A tryptophan near the end of the CARD domain of human NLRP1 (NACHT, LRR and PYD domains-containing protein 1) offers a broad aromatic surface to the nanobody followed here. All structures and effects on binding come from computation rather than experiment.

Target sequence: DAPQLLHFVDQYREQLIARVTSVEVVLDKLHGQVLSQEQYERVLAENTRPSQMRKLFSLSQSWDRKCKDGLYQALKETHPHLIMELWEKG

Starting nanobody: EVQLVESGGGLVQPGGSLTLSCAASGSTISDYSMAWYRQAPGKKRELVAGINPDGLTVYMDSVKGRFTISRDNAKNSVYLQMNSLRAEDTAVYYCAAIIRRRGRRIDYWGQGTLVTVSS

Co-folded model of the target and the binder:
């Protein structure tokens, strides 16, 4: 019963998909550091915000810890109240 | 089971600084999320800052840029550096340790330490 320690963004993947609204701003913060230009464009090409987040998370499966920390920081900067709520009540 | 003891509270002038400490015993805190909460008289307890086992942090808006939470797993301790203190920061500050086991969230609390910001 000792669970694997998930990174915060993976722990709350489904809530982030449903509740992140400013997806383009998050992607802009990841561009060039975490996402290549091609990956950035692939995510933006999705038709809806949830689909964009799902695509982002599909790319994140290969990320190391540093990249996932980058997503966390981008989310904290763009959606601070969502991140605080998930941390406290999630 | 973990026991938490806060220290470092006191009286300080506006603009001053304090460091709160939270010493844990009974279990190591390395797998725990740690938090500082505060409660002013007549108000509900509110999350001030939190730090996950992996070091990721959160802060309430009014303390962002002024307060810093940190952990020292070797000393089994958590700290809150409070700078640029304001009268509205006056409260009892509580350390909390949070862990999930078998799908259940378990919270442990200290007894609190009083911070008074007054001229």
């Amino acid at each position: 019963d000792a669970p694997q320690l998930l990174h915060f963004v993976d722990q709350y993947r489904e809530q982030l998909i449903a509740r992140v609204t400013s997806v383009e701003v998050v992607l802009d913060k990841l561009h060039g550091q975490v996402l290549s230009q091609e990956q950035y464009e692939r995510v933006l090409a999705e038709n809806t915000r949830p689909s964009q987040m799902r695509k982002l998370f599909s790319l994140s499966q290969s990320w190391d810890r540093k990249c996932k920390d980058g997503l966390y920081q981008a989310l904290k900067e763009t959606h601070p109240h969502l991140i605080m709520e998930l941390w406290e009540k999630g | 089971e973990v026991q938490l003891v806060e220290s470092g509270g006191g009286l300080v002038q506006p603009g001053g600084s304090l460091t709160l400490s939270c010493a844990a015993s009974g279990s190591t805190i390395s797998d725990y999320s740690m938090a500082w909460y505060r409660q002013a008289p007549g108000k509900k307890r509110e999350l001030v800052a939190g730090i996950n086992p992996d070091g990721l942090t959160v802060y309430m808006d009014s303390v962002k840029g002024r307060f810093t939470i940190s952990r020292d797993n070797a000393k089994n301790s958590v700290y809150l550096q409070m700078n640029s203190l304001r009268a509205e920061d006056t409260a009892v500050y509580y350390c909390a340790a949070i862990i999930r086991r078998r799908g259940r969230r378990i919270d442990y609390w200290g007894q609190g330490t009083l911070v008074t910001v007054s001229s």

Numbering runs sequentially along each chain, not by an antibody scheme. The tryptophan is target W87, surrounded at the start by binder S33 and A35 of CDR1, framework L47, N52 and V58 of CDR2, and I98 of CDR3. CDR2 also meets target R65, Y72 and K76, while CDR3 arginines reach both ends of the target chain.

## Round 1: L56Y

Binder L56, in CDR2, rests against target Y72. With tyrosine in its place, predicted binding is greatly reduced, and no reliable pose emerges. The larger, more rigid ring may not fit against this helix.

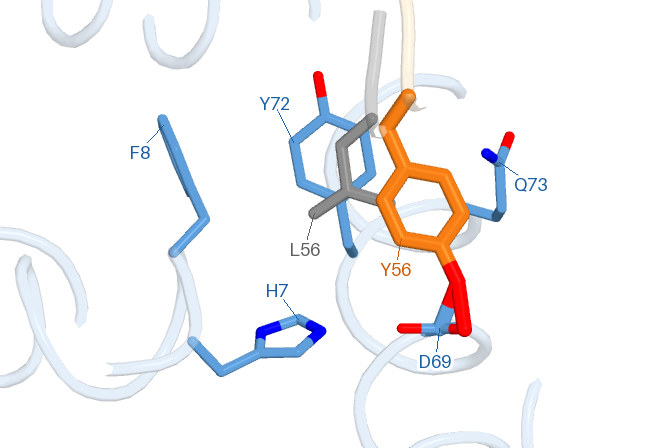
L56Y near target H7, D69 and Y72, with the old side chain gray, the new one orange and target residues blue. Each close-up shows one of several predicted models, with close polar atoms joined by dashes; the description keeps to bonds found in a majority of the models.

## Round 2: D31Y/D54F/D107K

Three binder aspartates change. D31 in CDR1 and D107 in CDR3 have no steady partner, while D54 in CDR2 touches target R65 and makes a backbone hydrogen bond to it. Predicted binding is improved, and this becomes the running best.

F54 keeps those interactions and adds target L5, L6 and H7. Binder Y31 and P53 also meet L5, while K107 only grazes target E88. Some contacts with W87 are lost, though binder R105 gains a bond to its backbone. Covering the target's N-terminal loop with aromatic rings plausibly helps, but no edit is isolated.

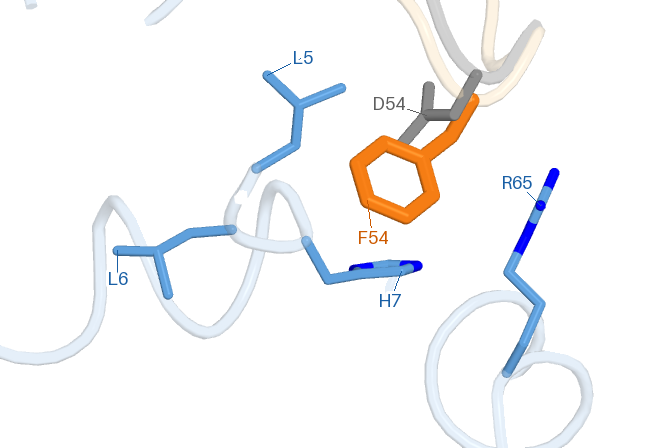
D54F beside target L5, L6, H7 and R65.

## Round 3: Y31I/I51M/R100N

Binder Y31 lies on target L5, I51 in CDR2 skims W87, and R100 in CDR3 hydrogen-bonds to the G90 backbone. Replacing all three sharply reduces predicted binding. I31 and M51 keep similar contacts, but N100 loses the bond, and binder P53 and F54 leave L5. Asparagine's shorter reach may contribute.

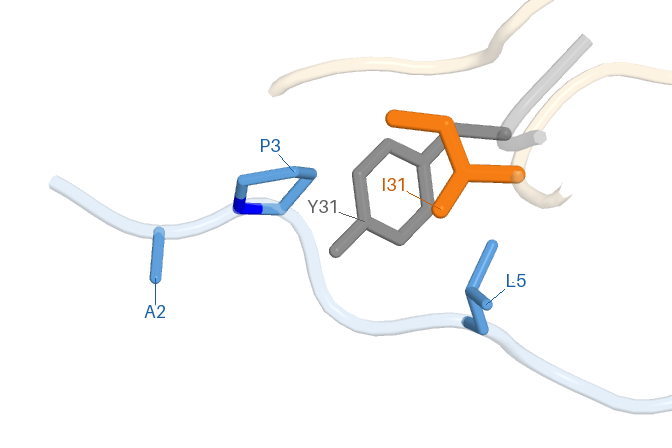
Y31I beside target A2, P3 and L5.

## Round 4: N52Y/F54A/R105L

Binder N52 touches target W87, F54 spans the N-terminal loop and R65, and R105 in CDR3 bonds to the backbone of W87 and E88. Predicted binding is greatly reduced, and the nanobody cannot be placed with confidence. Crowding at 52, the missing ring at 54 and lost hydrogen-bond donors at 105 are all possible causes.

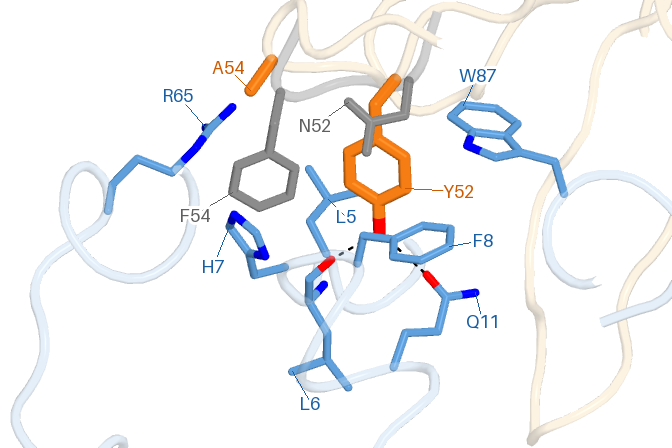
N52Y/F54A amid target L5, H7, F8, R65 and W87.

## Round 5: Y31V

Valine replaces the binder tyrosine that leans on target L5. Predicted binding is essentially unchanged, and the running best keeps Y31. V31 still reaches L5, suggesting that a small nonpolar side chain suffices for this contact.

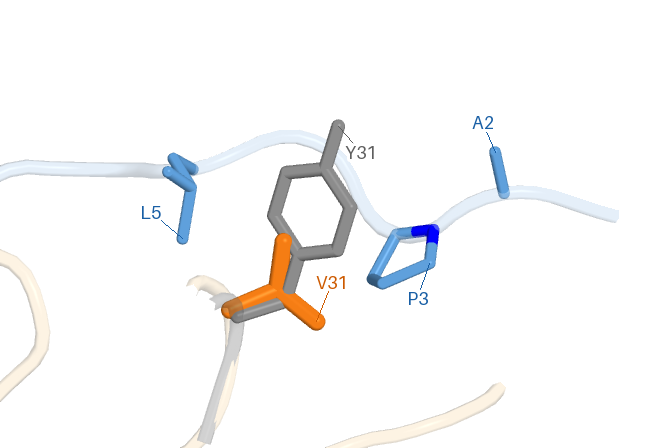
Y31V next to target A2, P3 and L5.

## Round 6: N52L

Binder N52, against target W87, becomes a nonpolar residue of similar size. The result is a slight reduction in predicted binding. L52 adds target F8 and Y72, but binder F54 loses L6 and H7, and P53 loses L5. The local gain seems to come at the expense of the fit along the loop.

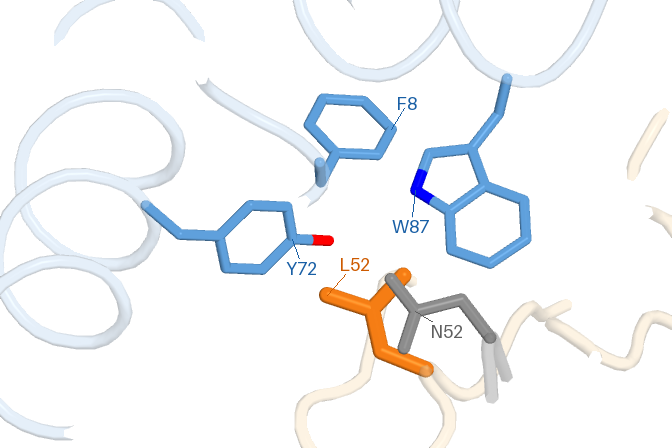
N52L among target F8, Y72 and W87.

## Round 7: Y31G/F54D/I99V

The edits remove the binder rings Y31 and F54 from the target's N-terminal loop and shorten I99, a CDR3 residue without a steady partner. Predicted binding is reduced by a wide margin. V99 finds target P3, but G31 hardly reaches the loop and D54 retains only R65. Uncovering the loop's nonpolar surface is a likely cost.

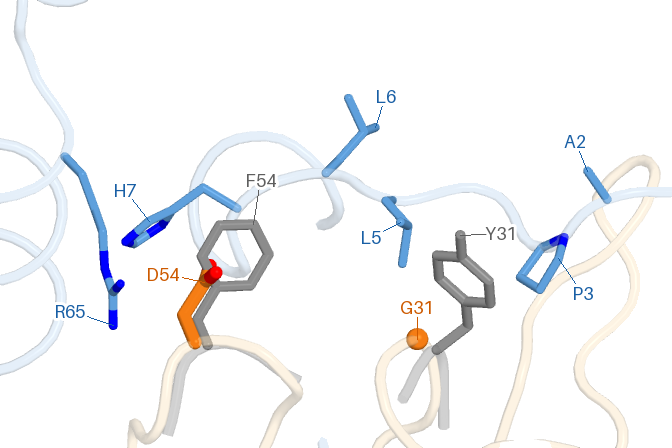
Y31G/F54D with target P3, L5, L6, H7 and R65.

## Round 8: S33D

Binder S33, in CDR1, sits against target W87. Aspartate here slightly improves predicted binding and joins the running best. D33 touches the same tryptophan, so the contacts do not explain the gain.

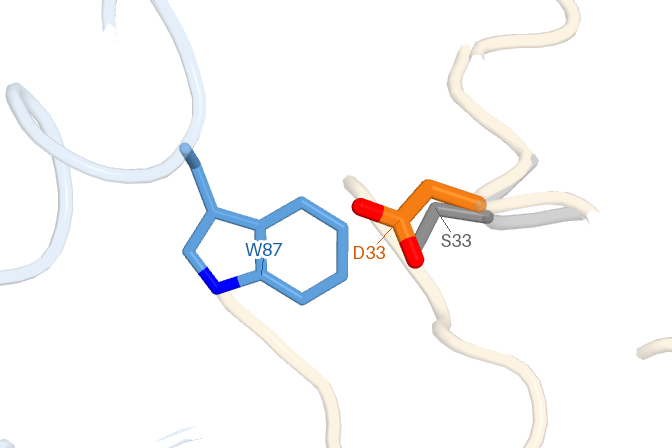
S33D beside target W87.

## Round 9: I51L/L56F/T57L

In the binder's CDR2, I51 brushes target W87, L56 lies against D69 and Y72, and the T57 backbone bonds to Y72 and K76. With all three replaced, predicted binding is greatly reduced and no dependable pose remains. As in round 1, a ring at 56 may be too bulky, although the other edits could share the blame.

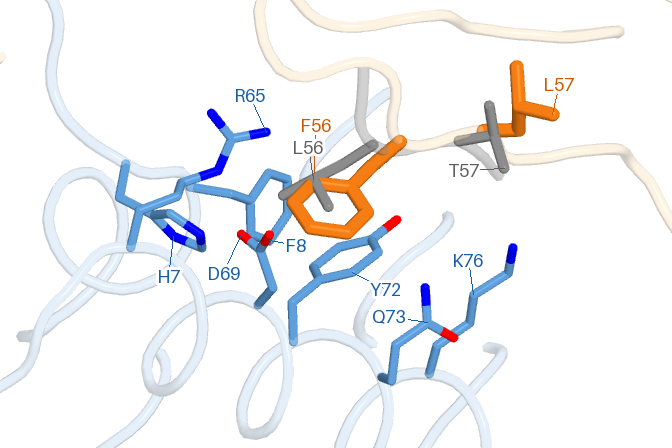
L56F/T57L near target D69, Y72, Q73 and K76.

## Round 10: T28S/S30R

Neither T28 nor S30, both in the binder's CDR1, contacts the target steadily. The edits leave predicted binding about the same and are not kept. The new residues also lack steady partners, which probably explains the indifference.

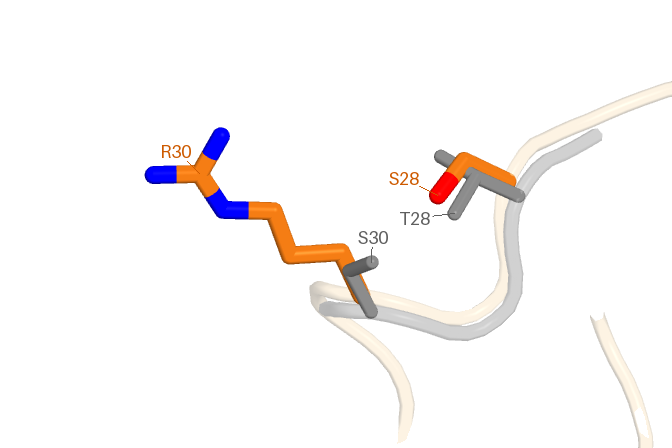
T28S/S30R, with no target residue near enough to draw.

## Round 11: S30R

Binder S30, which has no steady partner, now changes alone. Predicted binding is again effectively unchanged, and the running best stands. Even arginine's long side chain finds no lasting contact from here.

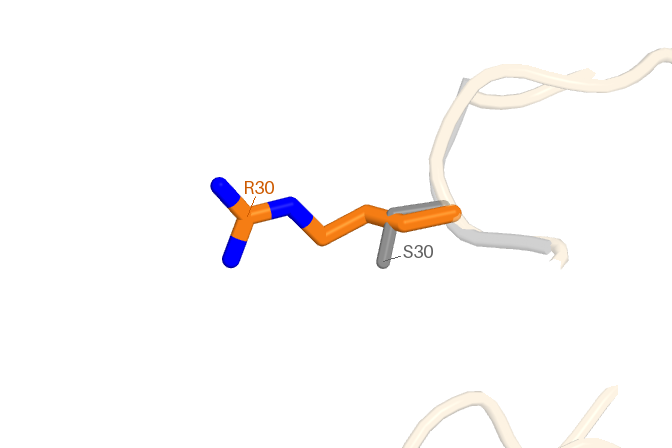
S30R, with no target residue within drawing range.

## Round 12: G50L/V58L

Two CDR2 residues grow: G50, which just brushes target W87, and V58, which rests on M84 and W87. A large reduction in predicted binding follows. Both leucines touch W87, and L58 adds K76, but binder D33 loses W87, L47 loses M84, and R105 rearranges its hydrogen bonds. The added bulk probably disturbs an already close fit.

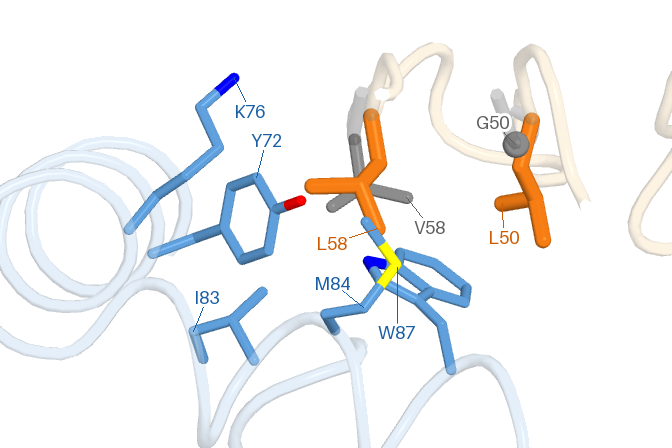
G50L/V58L around target K76, M84 and W87.

## Round 13: Y31F/D33S/N52D

In the running best, binder Y31 covers target A2, P3 and L5, while D33 and N52 flank W87. Predicted binding shows no clear change, and the edits are set aside. Each new residue keeps the old contacts. The hydroxyl at 31 appears dispensable, though small opposing effects could be hidden.

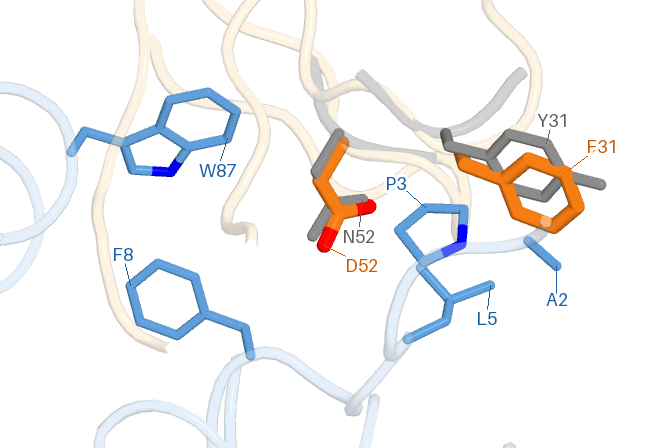
Y31F/N52D with target A2, P3, L5, F8 and W87.

## Round 14: N52L/F54Q/R105D

Binder N52 touches target W87, F54 covers the N-terminal loop and R65, and R105 bonds to the backbone of W87 and E88. Predicted binding comes out roughly unchanged, so the running best stays.

The pose, however, shifts. Q54 touches only R65, L52 adds Y72, and D105 hydrogen-bonds to target Q11 and Y12, while binder A35, Y37 and L47 gain contact with W87. These gains may offset the lost loop contacts.

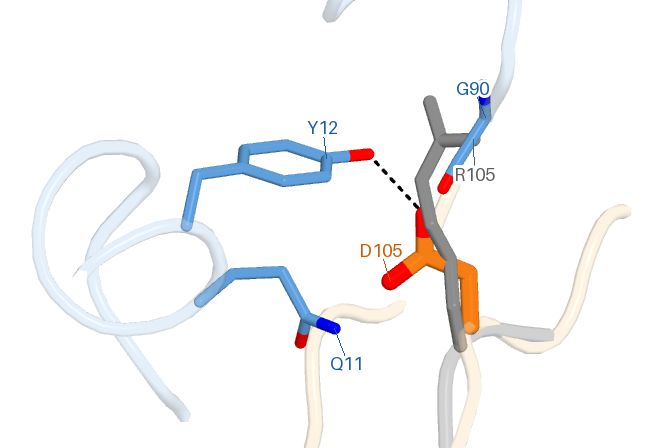
R105D near target Q11, Y12 and G90, with the old binder laid onto the new pose.

## Round 15: S30R/G55L

Binder S30 has no steady contact, and G55 in CDR2 only grazes target R65. The pair improves predicted binding and is carried into the running best. R30 still lacks a partner, and L55 still only grazes R65. Since S30R alone made no clear difference, G55L appears responsible, at least alongside R30. The contacts do not show why.

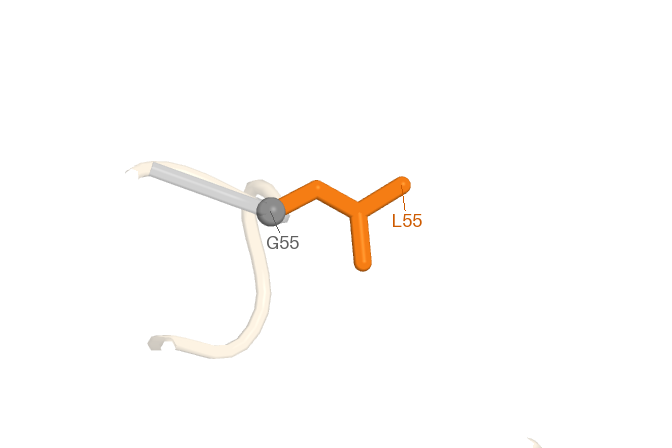
G55L, with no target residue close enough to show.

## Round 16: R100S

Binder R100 hydrogen-bonds to target Y12 and the G90 backbone. When it becomes serine, predicted binding is reduced. S100 loses these bonds and merely brushes Q11, and new contacts from binder R105 and K107 do not compensate. Like asparagine in round 3, serine is probably too short to reach the target's C-terminus.

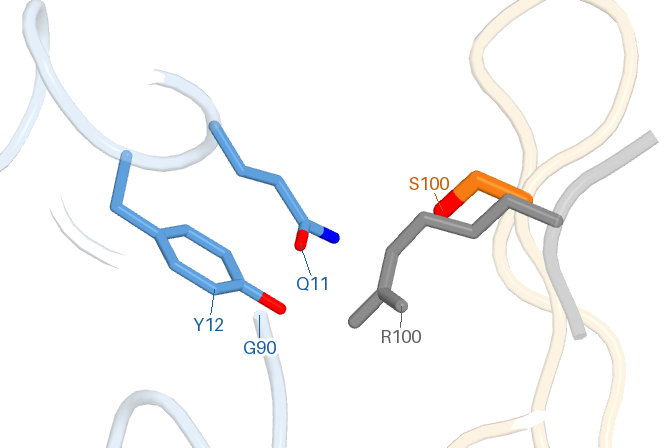
R100S near target Q11, Y12 and G90.

## What the target favors

The best design is that of round 15, carrying S30R/D31Y/S33D/D54F/G55L/D107K. Its interface is confidently modelled, and its predicted binding is greatly improved over the start.

Final nanobody: EVQLVESGGGLVQPGGSLTLSCAASGSTIRYYDMAWYRQAPGKKRELVAGINPFLLTVYMDSVKGRFTISRDNAKNSVYLQMNSLRAEDTAVYYCAAIIRRRGRRIKYWGQGTLVTVSS

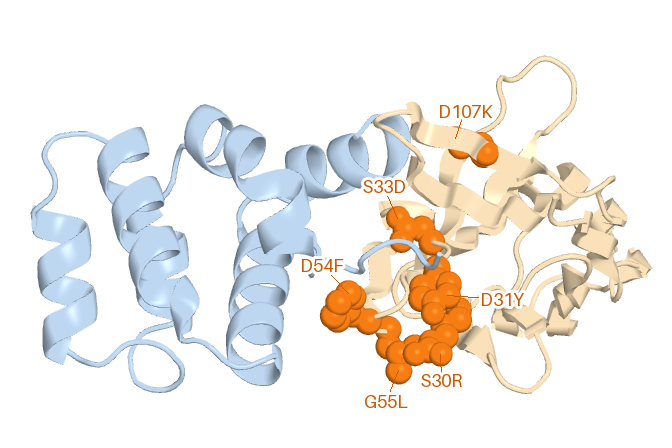
The final complex, with the target pale blue, the binder pale orange and side chains that differ from the start as orange spheres.

The predictions favor a close but uncrowded fit around target W87 and M84: compact residues at binder 33 and 52, glycine at 50, and the aliphatic L47 and V58. Along the helix bearing target Y72, they favor leucine at 56 and the backbone hydrogen bonds of T57.

On the target's N-terminal loop they favor nonpolar cover, from phenylalanine at binder 54 and a side chain at 31 that need not be aromatic. Leucine is preferred to glycine at 55, for reasons unclear. Near the target's C-terminus, long hydrogen-bond donors at 100 and 105 suit the backbone carbonyls, although a shifted pose with L52, Q54 and D105 fares about as well as its parent.

The predictions disfavor aromatic rings at 56, enlarging 50 and 58 together, shortening R100, and giving up the loop contacts without compensation elsewhere.